Shaping an antibody Fv against O27280

An arginine on a loop of the target, the protein with UniProt accession O27280, meets both chains of the starting antibody, pairing with a VH glutamate and lying against a VL tryptophan. The surrounding site is rich in charges, with a small hydrophobic patch on its strands.

Target sequence: MDSMNVPEVLEIKRIVEESESVKTFIFSWDFRREVRPGQFVMVWDFRDEKPMSVSLIDPVRSEIGISIRRVGEFTDRVHGLSEGDLLGIRGPYGRGFELMGRDILLVGGGIGMAPLAALADEATARGMRVDALVAARTADELLFLDRLEAAGVNISTCTDDGSCGFKGFAHERLLTLEENHDMAAVCGPEPMMFQVMRILDERDVPAQLSLERYMKCAVGICGQCCLDDTGFRVCAEGPVFWSQELSRVREFGRYRRDPAGRRVPW

Starting Fv: VH: QVQLVQSGAEVKKPGSSVKVSCKASGGTFRSYGISWVRQAPGQGLEWMGRIIPRFGRANYAQKFQGRVTITADKSTSTAYMELSSLRSEDTAVYYCARDDQYEGHFDPWGQGTAVTVSS VL: DIQMTQSPSSLSASVGDRVTITCRASQSISSWLSWYQQKPGKAPKLLIYAASSLQSGVPSRFSGSGSGTDFTLTITSLQPEDFATYYCQQSDDTPRTFGQGTKVEIK

The predicted pose of the binder on its target:
Amino acid sequence: MDSMNVPEVLEIKRIVEESESVKTFIFSWDFRREVRPGQFVMVWDFRDEKPMSVSLIDPVRSEIGISIRRVGEFTDRVHGLSEGDLLGIRGPYGRGFELMGRDILLVGGGIGMAPLAALADEATARGMRVDALVAARTADELLFLDRLEAAGVNISTCTDDGSCGFKGFAHERLLTLEENHDMAAVCGPEPMMFQVMRILDERDVPAQLSLERYMKCAVGICGQCCLDDTGFRVCAEGPVFWSQELSRVREFGRYRRDPAGRRVPW
Amino acid sequence: QVQLVQSGAEVKKPGSSVKVSCKASGGTFRSYGISWVRQAPGQGLEWMGRIIPRFGRANYAQKFQGRVTITADKSTSTAYMELSSLRSEDTAVYYCARDDQYEGHFDPWGQGTAVTVSS
Amino acid sequence: DIQMTQSPSSLSASVGDRVTITCRASQSISSWLSWYQQKPGKAPKLLIYAASSLQSGVPSRFSGSGSGTDFTLTITSLQPEDFATYYCQQSDDTPRTFGQGTKVEIK
Repeated sequence: MDSMNVPEVLEIKRIVEESESVKTFIFSWDFRREVRPGQFVMVWDFRDEKPMSVSLIDPVRSEIGISIRRVGEFTDRVHGLSEGDLLGIRGPYGRGFELMGRDILLVGGGIGMAPLAALADEATARGMRVDALVAARTADELLFLDRLEAAGVNISTCTDDGSCGFKGFAHERLLTLEENHDMAAVCGPEPMMFQVMRILDERDVPAQLSLERYMKCAVGICGQCCLDDTGFRVCAEGPVFWSQELSRVREFGRYRRDPAGRRVPW
Repeated sequence: QVQLVQSGAEVKKPGSSVKVSCKASGGTFRSYGISWVRQAPGQGLEWMGRIIPRFGRANYAQKFQGRVTITADKSTSTAYMELSSLRSEDTAVYYCARDDQYEGHFDPWGQGTAVTVSS
Repeated sequence: DIQMTQSPSSLSASVGDRVTITCRASQSISSWLSWYQQKPGKAPKLLIYAASSLQSGVPSRFSGSGSGTDFTLTITSLQPEDFATYYCQQSDDTPRTFGQGTKVEIK
């Protein structure tokens, strides 16, 4: 039976505190429903349903983890839950990251590090060398540093306020780093991703970027997640896109749309 | 490498309290937890509770609820365990250990603090 | 609480011997099982986590296996420094609990 559109009610097995505003919620998961880094799930709190990135994929222990930043009423309610409480999860949905070569660069801003942490685990398990540029506004908002270090990832940091690592934006730090990667994976605020993509394209580094858009159905039928120019549906053809696919999208990095479909500048 | 250095041995009377410290050396606690585990003479290991120092959250084994308080001071990279209303059966070596939030194993361990409760 | 039962409680062995220690959980703990070595007067030392993953710096003669309720620590060629007490520990549920220990003594 295909249960793609029906949430499964799962017990929160464990909660990991990542920062003052980010928690990772861990669930038992039947991996007959395969999950790839970069895919997302719809999380249902019995009132509302929101897309969330999978940050932990552990087939050996039959667990997934979903990292959630507290940003509004839905995420406030979810952050108020305890181990043993219930959430509905449907999915996974979307296209995940694809690994290639031997050397990968990860560039993550804020909560965008969540799908990249899952990818880092897979890359290190394959024996790849993993470099990660982890960006945030402040040191206290840098995510997954201890986990990435324990996995053998080579970490560079930057913060807007200079409280940890390089003072400045991710793309500015990227200009000071080595240029010898086989591929890159990027996730974070869209203006950051646009600037990072331009640098990586100039260096001829194949790049995959994970986008966020407003979602309603998550299975590609309602059209709410479509990109201008191409008609790509973020929930079906993405959320992970190659930089070449995004180069044809004038919207990317330049403006966004509100839930009513109106253009809003970045 | 981070090491955990504990306060020295203590001799206490029944009914009193003991407070044991655990200081990170060669680094800070970062986002790891600190668990407290005790070992009575000739006996095995017993988990008492833990704190995640960065966030100040502690939880305790039910057996010790009401008698144990675990705290931390981020500025000094030191965790504390206080056990009150001491009895002779609380005579043990008390260890702190770094606690991985994801894995739940303990590494590294402090050197241990012997606490003797005698009248 | 999850009870962890080790077997045997003690054993005698010679250098070069293969030693096997078992640990049984009172309910399934998946792979949430760790093994520790403790020498007299010293703190425990992590050997194995996640049932079978070898901690960095631990000699390859140590290995762990099992899942669910039954777990095994194996030392394939016992060395003089391996005479110690060994503990298993589950991290599937609160409170974290340990086996009662297995003392490995020189024959």

The structures and binding effects described here, however plausible, are computed predictions rather than measurements. Numbering runs sequentially along each chain. Binder residues are marked VH or VL, and unmarked residues belong to the target. Each variant is compared with its parent, the best design so far.

1. Do VH Asp100His and VL Trp32Tyr hurt binding? No, predicted binding is essentially unchanged, and the parent stays. VL Tyr32 hydrogen-bonds to Arg14 but lacks the tryptophan's contact with Glu63, while VH His100 only grazes the target. The pose shifts, and VH Arg30 trades salt bridges with Asp146 and Glu149 for one with Asp140, so gains and losses may cancel.

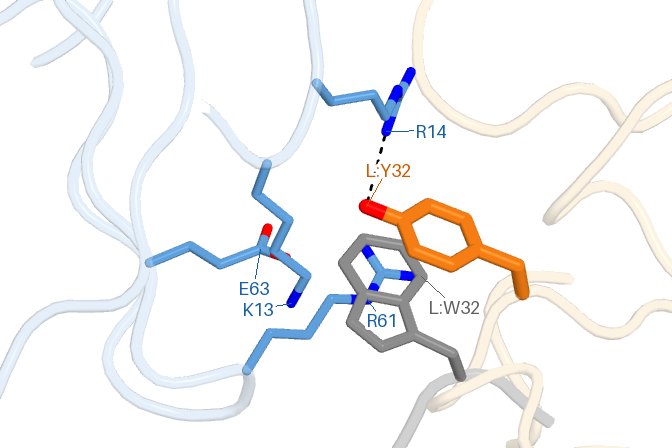
VL Trp32Tyr near Arg14, Arg61 and Glu63, with the old side chain gray, the new one orange and target residues blue. Each close-up shows one of several predicted models, with close polar atoms joined by dashes; the discussion ignores those that don't recur across predictions.

2. Is VH Tyr32Leu an improvement or a regression? A large predicted regression, so it is dropped. The tyrosine rests against Asp146 on a target helix, whereas the leucine variant cannot be placed reliably. The flat ring may provide support that a branched side chain cannot.

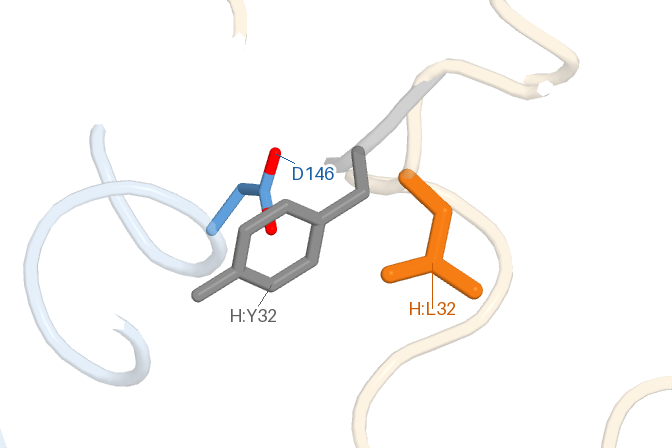
VH Tyr32Leu beside Asp146, with the old binder laid onto the new pose.

3. Does VL Trp32His favour binding or disfavour it? It is predicted to favour it, and this variant becomes the parent. Tryptophan lies against Arg14, Arg61 and Glu63; histidine keeps the Arg61 contact and hydrogen-bonds to Glu63. A ring that bonds to this carboxylate seems to suit the charged patch better than bulk alone.

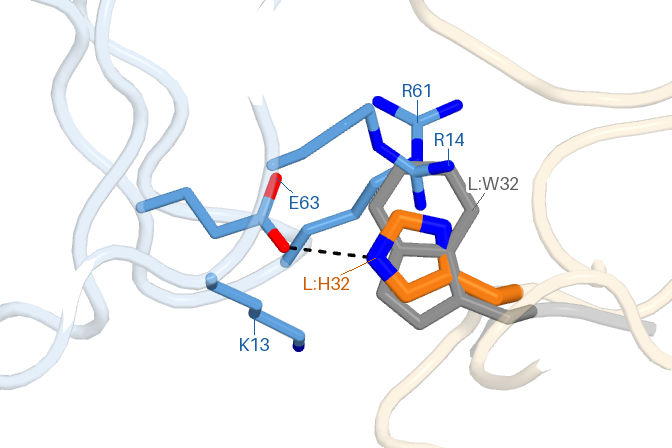
VL Trp32His among Lys13, Arg14, Arg61 and Glu63.

4. Were the binder to carry VL Ser31Glu and VL His32Phe, how would it fare? Worse than the parent, by prediction. VL Phe32 touches Arg14, Arg61 and Glu63 but cannot donate a hydrogen bond, and VL Glu31 loses the serine's bond to the Val60 backbone. VH Arg54 also releases the Glu18 backbone. The lost bonds may explain the decline, though neither substitution is tested alone.

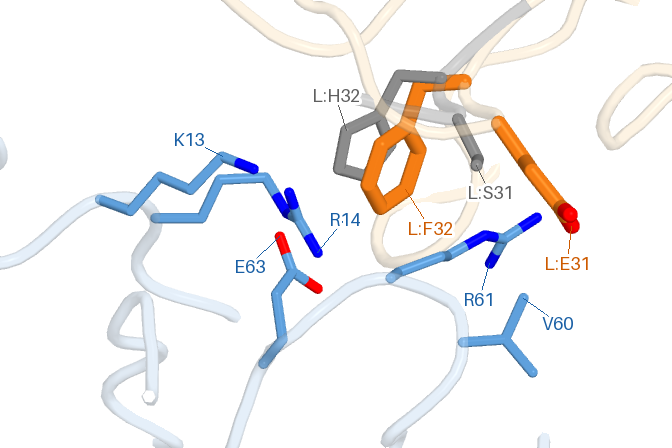
VL His32Phe and VL Ser31Glu near Arg14, Val60, Arg61 and Glu63.

5. Does the Fv bind better with VH Arg54Val and VL His32Tyr? No, modelled binding is worse. VL Tyr32 preserves the bond to Glu63, but valine cannot replace the arginine's hydrogen bonds to the Glu18 and Asp140 backbones. VH Arg30 also loses its salt bridges. These losses probably outweigh new contacts, including bonds from VL Ser31 to Arg61.

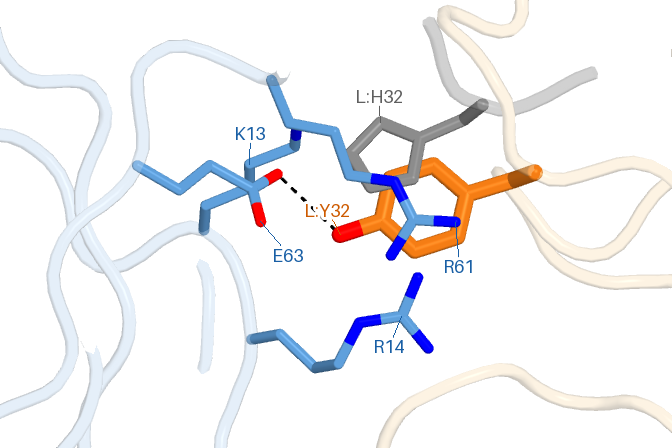
VL His32Tyr with Lys13, Arg14, Arg61 and Glu63.

6. Would a variant with VH Arg57Tyr and VL His32Tyr bind more weakly or more strongly? More weakly, the prediction says. VL Tyr32 bonds to both Arg14 and Glu63, but VH Tyr57 gives up the arginine's salt bridge with Glu17 and finds no lasting partner. VH Ser31 also lets go of Asp146, and VH Arg30 of Glu149. The loosened hold on these acids is the likely cost.

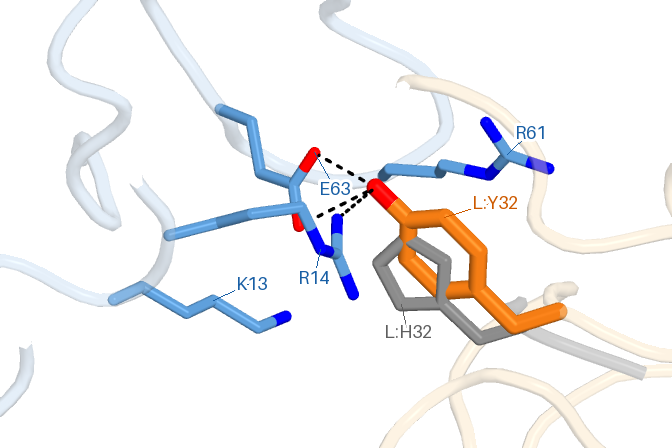
VL His32Tyr beside Arg14, Arg61 and Glu63.

7. Do VL Ser30Asn, VL Ser31Asn and VL His32Tyr hurt binding? No, they are predicted to help, and all three pass into the new parent. The serines' bonds to the Arg61 and Val60 backbones give way to VL Asn30 resting against Arg61 and VL Asn31 bonding to it. VL Tyr32 keeps the Glu63 bond, adds one to Arg14 and covers more of the patch than histidine. Combining broad contact with polar bonds plausibly helps, but the credit belongs to the set.

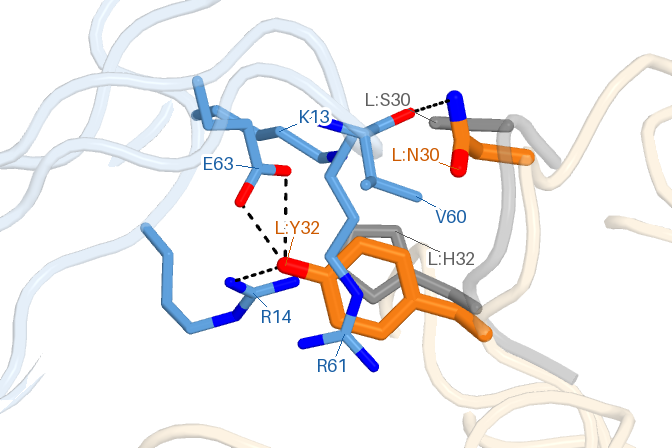
VL His32Tyr and VL Ser30Asn near Arg14, Val60, Arg61 and Glu63.

8. Is VH Phe55Thr with VH Asn59Arg an improvement or a regression? Neither; computed binding is on par, and the parent stays. Phenylalanine spans Glu17, Ser19 and Glu20, while threonine contacts only Glu17, adding a hydrogen bond. VH Arg59 reaches Glu83, which the asparagine does not. However, VH Arg57 loses its salt bridge with Glu17, perhaps offsetting the new one.

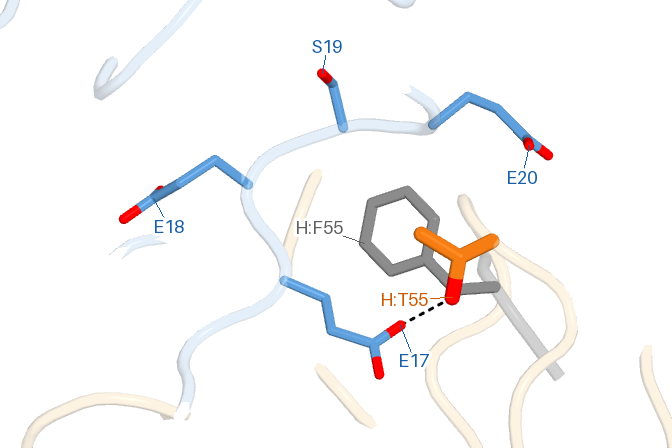
VH Phe55Thr beside Glu17, Glu18, Ser19 and Glu20.

9. Do VH Asp99Val, VL Asn30Ser and VL Asn31Ser favour binding or disfavour it? Neither, by prediction, so none is kept. VH position 99 has no stable target contact with either side chain. VL Ser30 only brushes Arg61, but VL Ser31 still bonds to it, suggesting that the asparagines are not essential.

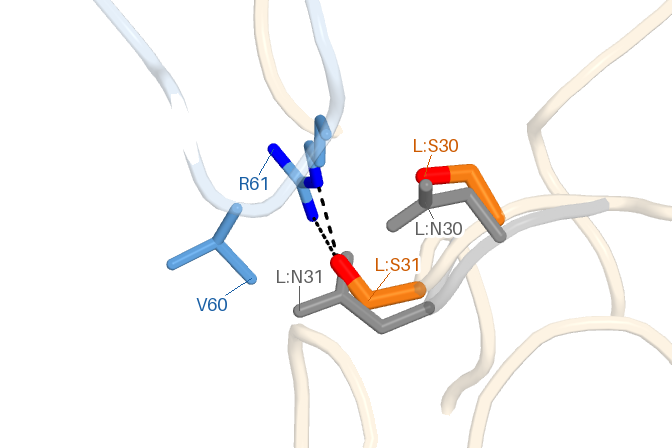
VL Asn31Ser and VL Asn30Ser beside Val60 and Arg61.

10. How would the binder fare with VH Asp100Val, VL Asn30Ser and VL Asn31Ser? Far worse than the parent, as modelled. The serines behave as in variant 9, which points to VH Val100. Neither it nor the aspartate holds the target, so contacts do not explain the drop. Since histidine is tolerated in variant 1, valine may disturb the shape of CDR-H3.

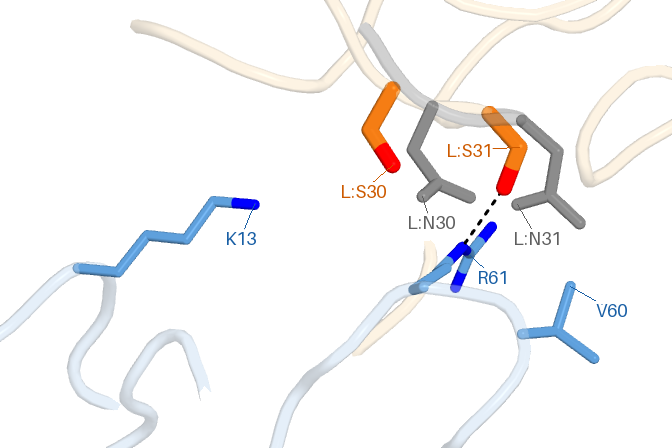
VL Asn31Ser and VL Asn30Ser with Lys13, Val60 and Arg61.

11. Does the Fv bind better with VH Arg30Gly, VL Asn30Ser and VL Asn31Ser? No, predicted binding is slightly worse. Glycine forfeits the arginine's salt bridges with Asp146 and Glu149, while the serines meet Arg61 as before. The small combined penalty suggests that those bridges contribute only modestly.

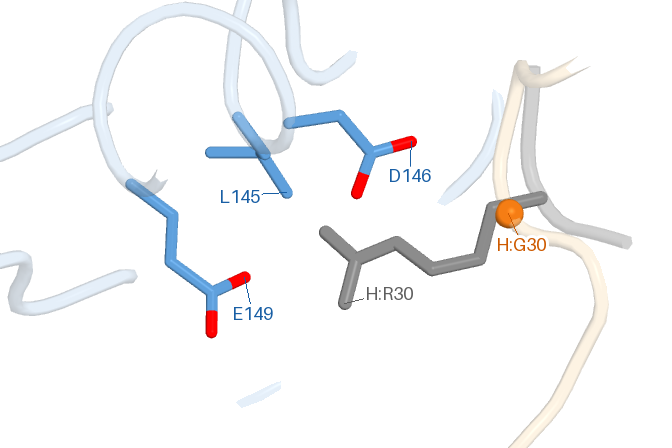
VH Arg30Gly near Leu145, Asp146 and Glu149.

12. Would VH Thr28Ser, VL Asn30Ser and VL Asn31Ser make binding weaker or stronger? Slightly weaker, it is predicted. Neither side chain at VH position 28 engages the target steadily. Reduced contact between VL position 30 and Arg61 might matter, but variant 9 tolerates it, so the cause is unclear.

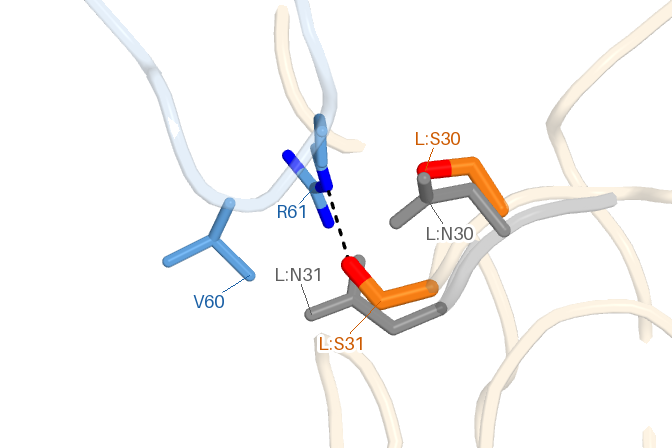
VL Asn31Ser and VL Asn30Ser near Val60 and Arg61.

13. Do VH Phe55Thr, VH Asn59Arg and VH His105Asn hurt binding? No, they help slightly in the prediction, making this the new parent. As in variant 8, VH Thr55 bonds to Glu17, VH Arg59 pairs with Glu83 and VH Arg54 reaches the Leu142 backbone. Here, though, VH Arg57 keeps its salt bridge and VH Arg54 its Asp140 backbone bond. The only sequence difference, VH His105Asn, makes no lasting target contact and presumably acts indirectly.

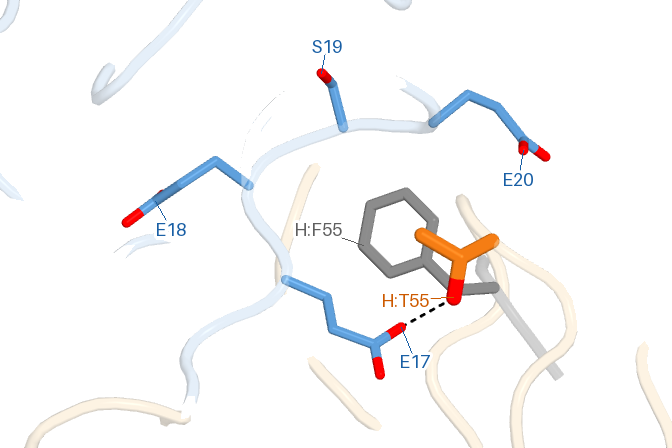
VH Phe55Thr with Glu17, Glu18, Ser19 and Glu20.

14. Is the variant with VH Ser31Thr, VL Asp93Tyr and VL Thr94Asp an improvement or a regression? Neither; its predicted binding matches the parent, which stays. VH Thr31 retains the bonds to Asp146 and adds contact with Glu18, VL Tyr93 newly meets Lys13, and VL position 94 remains unengaged. VH Arg54 no longer lies against Asp140, possibly cancelling these additions.

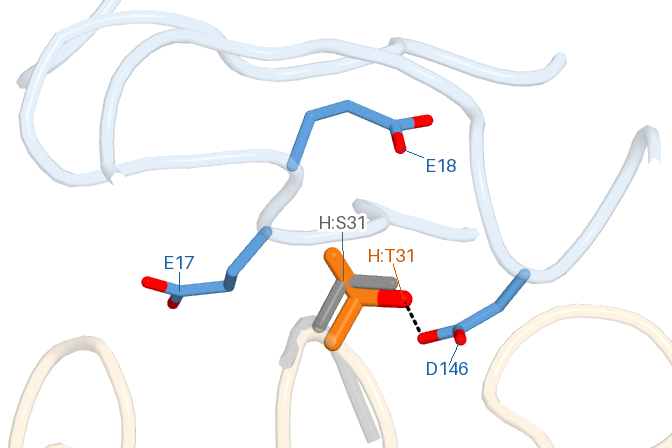
VH Ser31Thr near Glu17, Glu18 and Asp146.

The best design overall is variant 13, predicted to bind far better than the start, with a confidently modelled interface. It carries VH Phe55Thr, VH Asn59Arg, VH His105Asn, VL Ser30Asn, VL Ser31Asn and VL Trp32Tyr.

Final Fv: VH: QVQLVQSGAEVKKPGSSVKVSCKASGGTFRSYGISWVRQAPGQGLEWMGRIIPRTGRARYAQKFQGRVTITADKSTSTAYMELSSLRSEDTAVYYCARDDQYEGNFDPWGQGTAVTVSS VL: DIQMTQSPSSLSASVGDRVTITCRASQSINNYLSWYQQKPGKAPKLLIYAASSLQSGVPSRFSGSGSGTDFTLTITSLQPEDFATYYCQQSDDTPRTFGQGTKVEIK

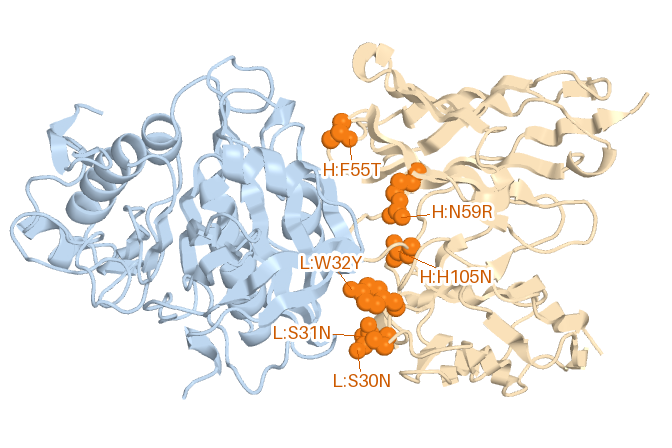
The final complex, with the target pale blue, the binder pale orange and side chains that differ from the start as orange spheres.

What does this target want from a binder? The predictions favour a hydrogen-bonding ring at VL position 32, tyrosine or histidine, facing the patch of Arg14, Arg61 and Glu63, with small polar neighbours beside Arg61. On the acidic side they favour arginines: VH Arg54 for backbone bonds, VH Arg57 for Glu17 and, more modestly, VH Arg30 for Asp146 and Glu149. VH Thr55 and VH Arg59 bring a slight gain only alongside VH Asn105. VH Tyr32 supplies a ring against Asp146, and VH Tyr102 covers hydrophobic Val16, Ile26 and Leu56, though no variant tests it.

The predictions argue most strongly against leucine at VH position 32 and, probably, valine at VH position 100. They also disfavour variants that exchange hydrogen bonds or salt bridges for side chains that fail to replace them.